Interviewer: The target is a bacterial histidine kinase/HSP90-like ATPase domain-containing protein.

Target sequence: MDVSFQITNDLAELNTLQAHLEDLQSVWLLPPKTVAEINLVLEEIIANIIAHGDCAKQHPITITLEREGQELTMTVADEGPSFDPTICATPDVTLPLQDRKSGGLGLHLVRTFCQCCSYTRKNDMNILTLKRIIPKECR

Starting minibinder: SSDELFKSYLSRFRRAYRVGFDNYEEFLIDLVDRQGLISKEQAQEFVDKVRSGDLDEEELDELIEDFEEEVR

Predicted structure:
């Protein structure tokens, strides 16, 4: 099972992402907590793409989700400048708030909620691929 | 706009809190350091309110709305 959709490079489009994921939850029978977690991961990835993009250009961001058994594969592709989020530093959450430095939040979310993450740059596109194991529901 | 950006961070903060993400405060740190939209004092005061209780959805929404008004 797979779906693919595009959003524009605009923060308002995070509402569109949420609507797509809510529909997918119903059609693919995904656990609600799993959908909430991937929604958060994808939102942060997309927000970072928007933040790193040229604000004078609105390039589409393509999201593809594929389910095979209990494995969810998510691909986020953008035409923005080369940016590999997998090499960012992870924030030190043991420090008090006022001593923490920003950055690496997206990677921390990916490592918390996803099992695999890979990045490639191809055809002037950033392609980030995430894999998440879907918990089996007890019926 | 900066209002949309601020609301986006609060929406993501809300979701992070609800899923039990242990670093939900990082969204406020980004607002201070990278966006300059709130002060460190505002961020710390808000985090202290959120940490002081086991908030349900309505309580969290009220704190977020109050914070939005305070920052405006």

All structures and binding outcomes here are computed, not measured.

What does R15S/V19F do to the binder?

Designer: Predicted binding is greatly reduced. Binder R15 forms a salt bridge with target E43 and a hydrogen bond with Q18, while V19 rests against target A36, E37 and F113. Serine lacks arginine's reach and charge, and phenylalanine may crowd the site, but the variant has no reliable placement to confirm either.

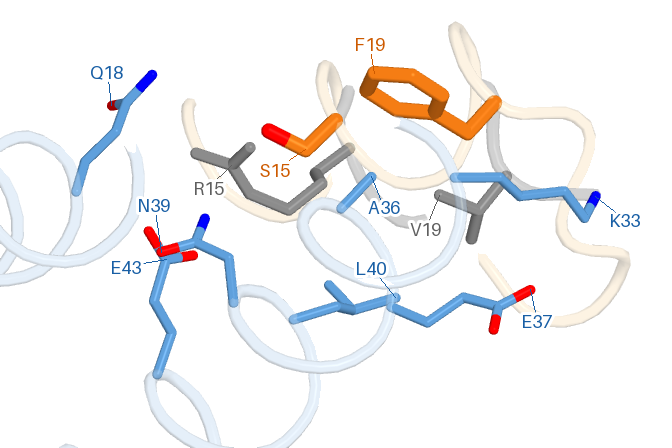
R15S/V19F near target Q18, A36 and E43, with old side chains gray, new ones orange and target residues blue. These views use one predicted model apiece and draw its polar contacts as dashes; the text counts only contacts that most of the models share.

Interviewer: What about V19Y/D30Q?

Designer: It is a far poorer predicted binder than the incumbent, still the starting design. Neutralizing binder D30 could ease repulsion from target E44, so suspicion falls on the bulky tyrosine replacing valine. With the bound arrangement uncertain, that remains an inference.

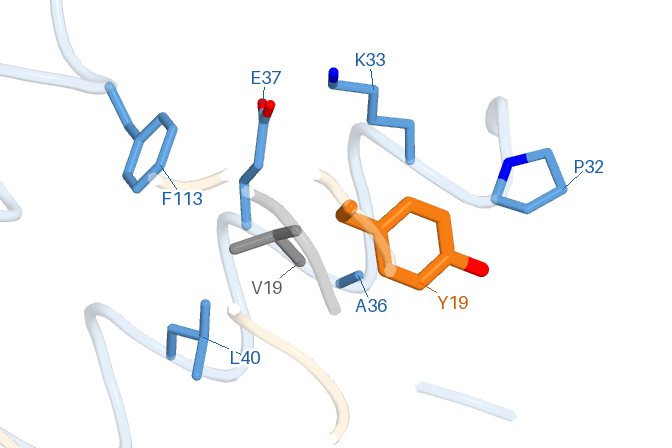
V19Y beside target A36, E37 and F113.

Interviewer: And F27K/R34V, in the second helix?

Designer: This pair is predicted to impair binding. Binder F27 lies against target L105, and R34 against target S102. No dependable complex emerges, although a lysine's charge would plausibly be a poor partner for that leucine.

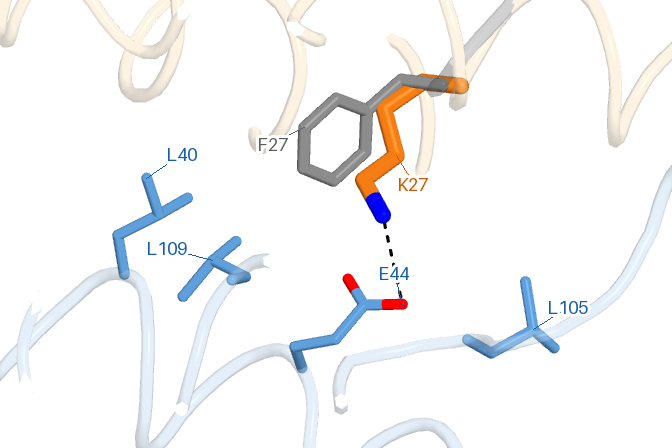
F27K with target L40, L105 and L109.

Interviewer: How does E25Q/F27D fare?

Designer: It is predicted to destabilize the complex severely, and its docking is unresolved. Glutamine cannot keep binder E25's salt bridge to target R100, and aspartate puts a charge where F27 meets target L105. Either could contribute.

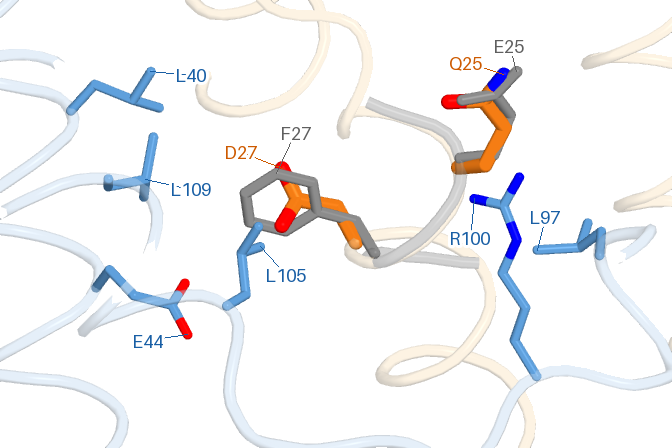
E25Q/F27D with target L97, R100 and L105.

Interviewer: What happens with E4D/R15A?

Designer: Predicted binding is reduced. Shortening binder E4 removes its close approach to the like-charged target D10, which should be harmless. Alanine at 15, however, only grazes target L40, giving up arginine's links to target Q18, N39 and E43. That seems the likelier cost.

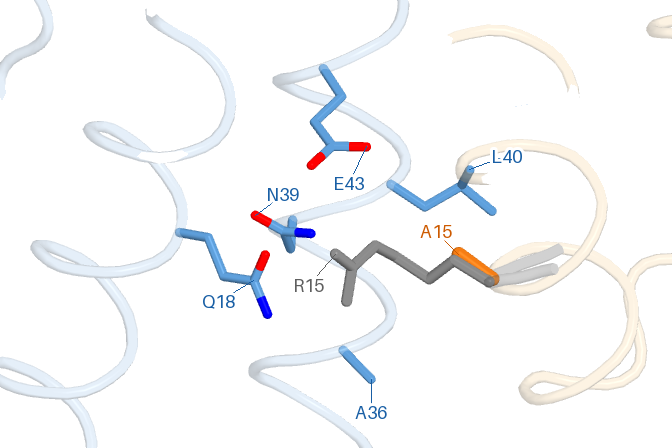
R15A facing target Q18, L40 and E43.

Interviewer: And R12W/K40M?

Designer: Predicted binding is sharply reduced, with no clear binding geometry. Binder R12 lies along target E43 and pairs with E44, an acidic patch whose charge tryptophan cannot balance. Binder K40, in the third helix, only brushes target Q98 and probably matters less.

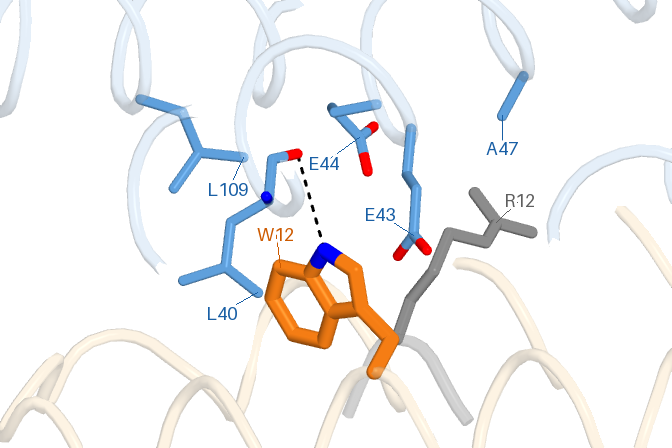
R12W beside target L40, E43 and E44.

Interviewer: What comes of R12D/F27I?

Designer: A much poorer predicted binder, which cannot be placed with confidence. Aspartate would face target E44 with a like charge instead of a salt bridge. Isoleucine stays hydrophobic but may not reproduce the ring's fit against target L105.

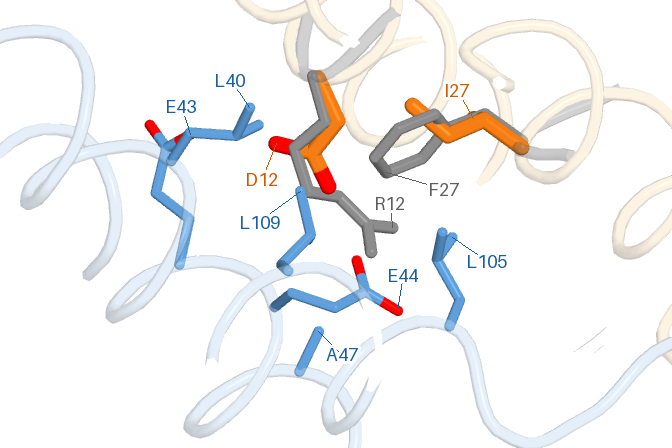
R12D/F27I laid onto the incumbent's pose, near target E44 and L105.

Interviewer: How about R12V/D33E?

Designer: It is predicted to impair binding heavily. Binder D33 only skims the target loop from R100 to S102, so losing R12's salt bridge to target E44 is the more obvious explanation. The new contacts are too uncertain to tell.

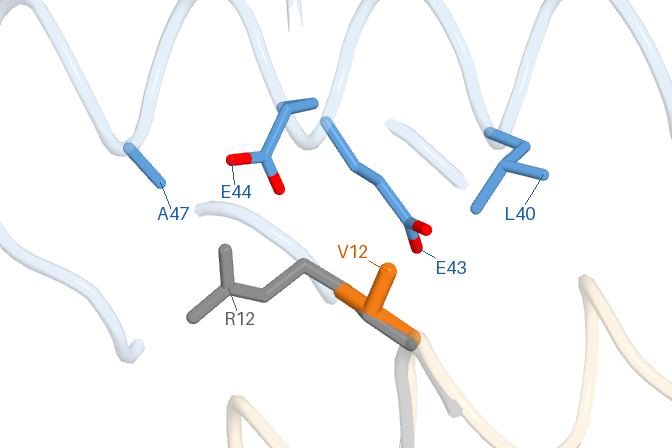
R12V overlaid on the incumbent's pose, beside target E43 and E44.

Interviewer: And A16L/E25R?

Designer: Predicted binding is greatly reduced, and no convincing arrangement appears. Binder A16 sits against target L40, where leucine may not have room. Arginine at 25 could also turn an attraction to target R100 into repulsion.

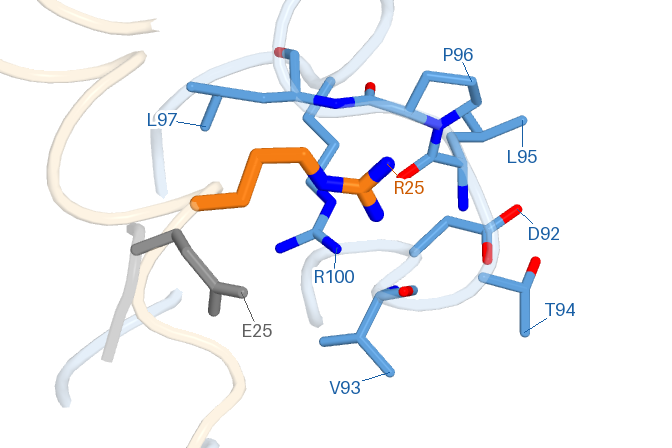
E25R superimposed on the incumbent's pose, near target L97 and R100.

Interviewer: What does R12F/A16E give?

Designer: It is predicted to destabilize the complex strongly. It removes the positive partner of target E44 and puts an acid where alanine touches the hydrophobic target L40. Both look unfavorable, though the variant's position is undetermined.

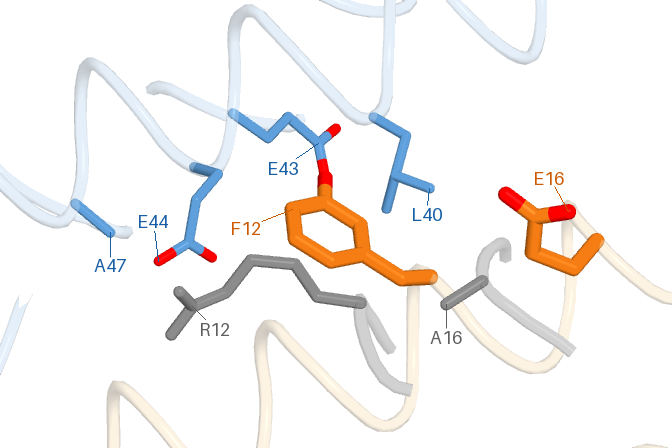
R12F/A16E with target L40, E43 and E44.

Interviewer: And R15G/A16L?

Designer: This is a far poorer predicted binder, without a trustworthy bound structure. Glycine cannot reach target Q18 or E43 and may loosen the binder's first helix, while leucine again risks crowding target L40.

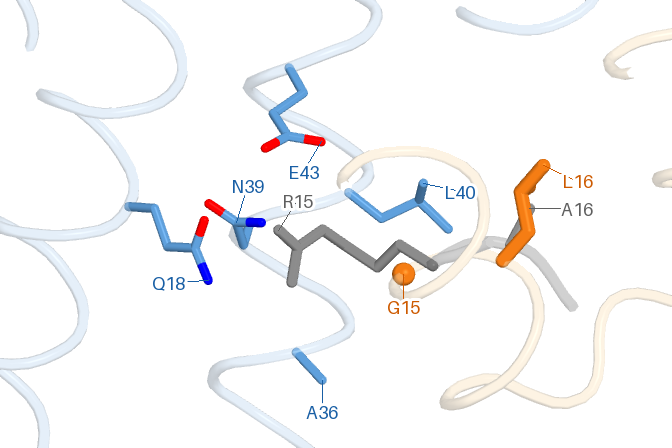
R15G/A16L near target Q18, L40 and E43.

Interviewer: What about R15H/V19Y?

Designer: Predicted binding is much reduced, so the starting design remains the incumbent. Histidine, shorter and mostly neutral, is probably a weak substitute for arginine opposite target E43. Tyrosine may be too large beside target A36 and E37, but the placement is unreliable.

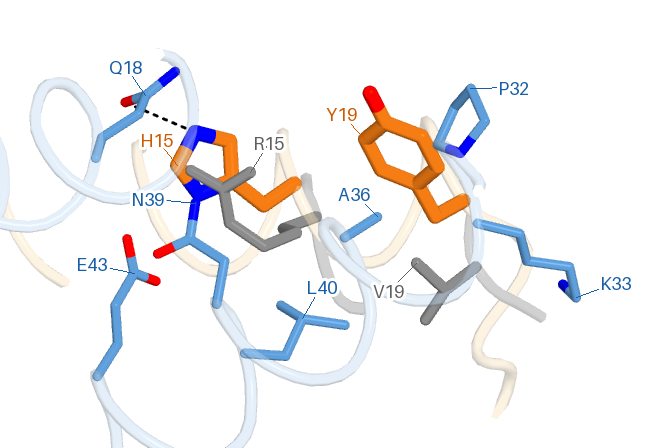
R15H/V19Y with target Q18, A36 and E43.

Interviewer: How does S11R/N23H fare?

Designer: Predicted binding is improved, and both substitutions carry forward. Binder S11 has no consistent contact, whereas arginine forms a salt bridge with target E43 and hydrogen bonds to target N15, Q18 and the L14 backbone. In the binder's loop, N23 touches target H108, but histidine finds no steady partner. The arginine probably supplies the gain, although no variant isolates it.

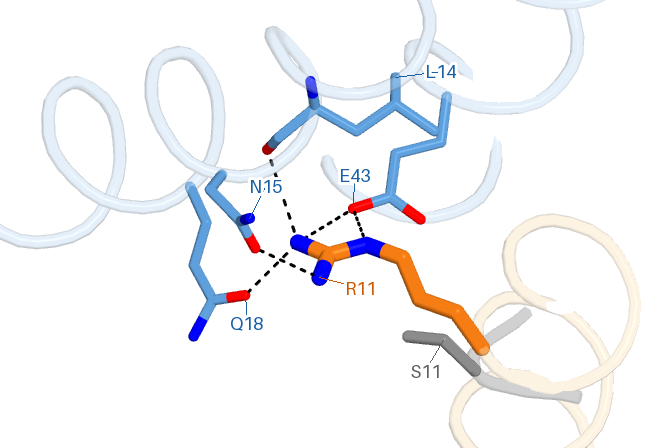
S11R among target L14, N15, Q18 and E43.

Interviewer: What does L5V/I29V do on that background?

Designer: It is a better predicted binder and becomes the incumbent. Both side chains shrink yet keep their partners: binder position 5 still touches target L11, and position 29 target R100. The contacts do not explain the improvement.

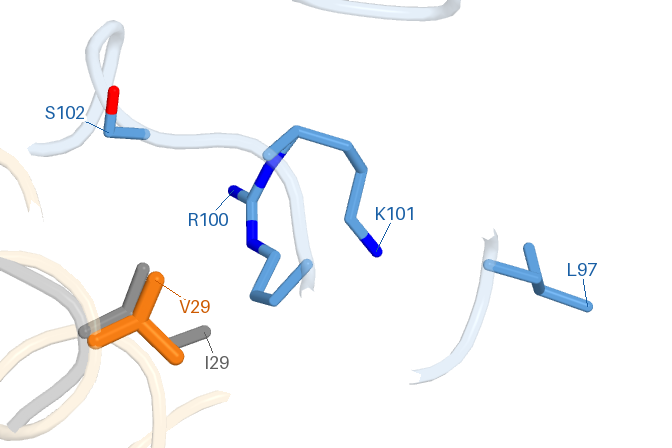
I29V beside target L97 and R100.

Interviewer: And F27L/D33F?

Designer: This variant is predicted to impair binding severely. Leucine still meets target L105, but phenylalanine at 33 loses aspartate's contact with target S102 and only brushes L97, Q98 and R100. Binder R34 trades target S102 for a hydrogen bond to N48, binder R12 leaves target L40, and binder R51 approaches the like-charged target R100. The fit along the target loop may be disturbed.

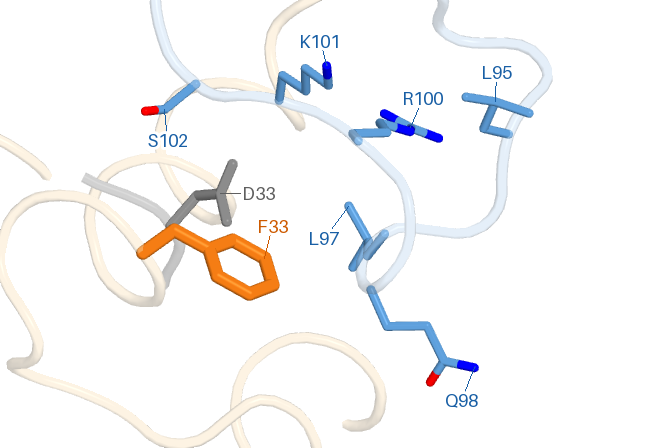
D33F near target L97, Q98, R100 and S102.

Interviewer: What about E26L/D30E?

Designer: It is predicted to stabilize the complex, and both substitutions are kept. Binder position 26 gives up a salt bridge to target R100, but leucine adds target P91 and V93 to the existing L105 contact, a patch that plausibly suits a nonpolar side chain. Glutamate at 30 keeps the hydrogen bond to the target G103 backbone and also touches S102. Nearby, binder E25 and F27 gain packing while F21 and R34 lose some, so the credit cannot be divided.

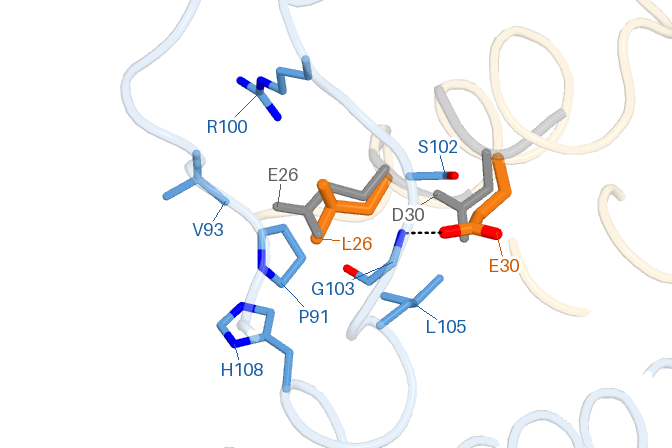
E26L/D30E with target P91, V93, S102, G103 and L105.

Interviewer: How does S2R/V19L compare with that incumbent?

Designer: It is a poorer predicted binder. Position 2 has no lasting target contact either way. Leucine at 19 keeps target A36 and E37 and reaches L40, but loses target F113 and the backbone hydrogen bond to target K33. Binder A16 also loses target L40. Together with the aromatic substitutions at 19, this suggests a site sized for valine.

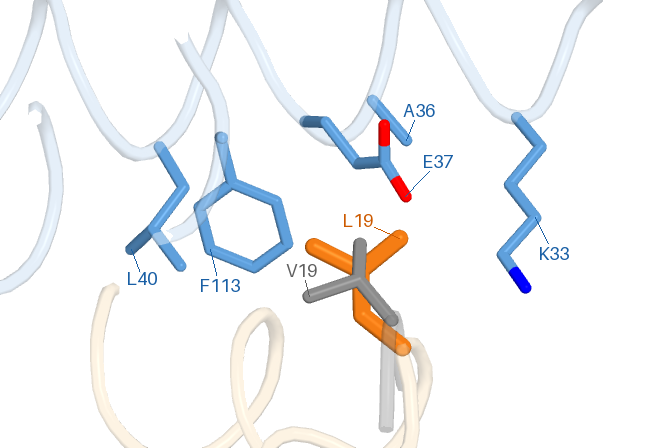
V19L among target K33, A36, E37, L40 and F113.

Interviewer: And L26F/R34N?

Designer: Predicted binding is greatly reduced. Phenylalanine retains target P91 and L105 but exchanges V93 for R100. The incumbent's R34 hydrogen-bonds to target N48 and H52, whereas the shorter asparagine merely grazes target S102. Those lost bonds, a less suitable shape at 26, or both may outweigh binder F21 regaining target L105.

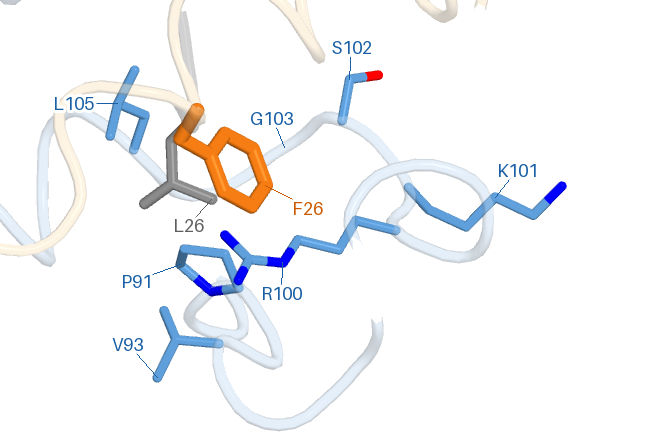
L26F beside target P91, V93, R100 and L105.

Interviewer: What happens with S8V/H23I?

Designer: It is predicted to destabilize the complex markedly. Binder position 8 shifts from target L11 to L14, and position 23 from target V93 to L109. Binder R11 loses its packing and hydrogen bond with target L14, perhaps because valine intrudes. Gains elsewhere, including a salt bridge from binder R12 to target E43, apparently do not compensate.

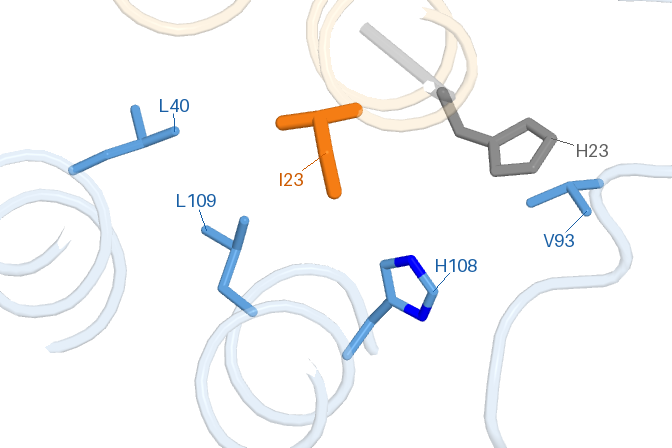
H23I near target V93, H108 and L109.

Interviewer: Which design is best overall?

Designer: The one carrying L5V/S11R/N23H/E26L/I29V/D30E. It is a far better predicted binder than the start, with a confidently modelled interface.

Its sequence: SSDEVFKSYLRRFRRAYRVGFDHYELFLVELVDRQGLISKEQAQEFVDKVRSGDLDEEELDELIEDFEEEVR

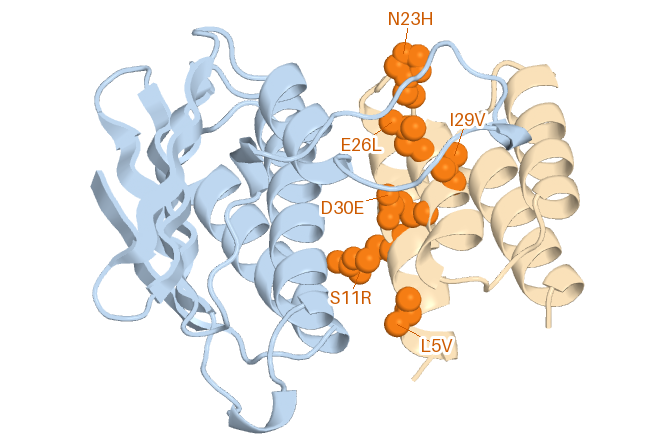
The whole final complex, with the target pale blue, the binder pale orange and side chains that differ from the start as orange spheres.

Interviewer: What does this target want from a binder?

Designer: The predictions favor arginines at binder positions 11, 12 and 15, facing target E43, E44 and their polar neighbors. Beside them they favor small nonpolar residues: alanine at 16 against target L40, and valine at 19 against target A36 and F113. Binder F21, L26 and F27 cover the hydrophobic surface that includes target P91, V93, L105 and L109, while valine suffices at binder positions 5 and 29.

Polar side chains complete the modelled interface. Binder E25 pairs with target R100, binder E30 and D33 hydrogen-bond to the target loop at G103 and S102, and binder R34 reaches target N48 and H52.

The predictions disfavor removing those arginines, enlarging binder positions 16 or 19, replacing F27, and placing phenylalanine at 26 or 33. Because the substitutions come in pairs, these preferences are inferred, and they are best supported at binder positions 12, 15, 19 and 27, where several different replacements point the same way.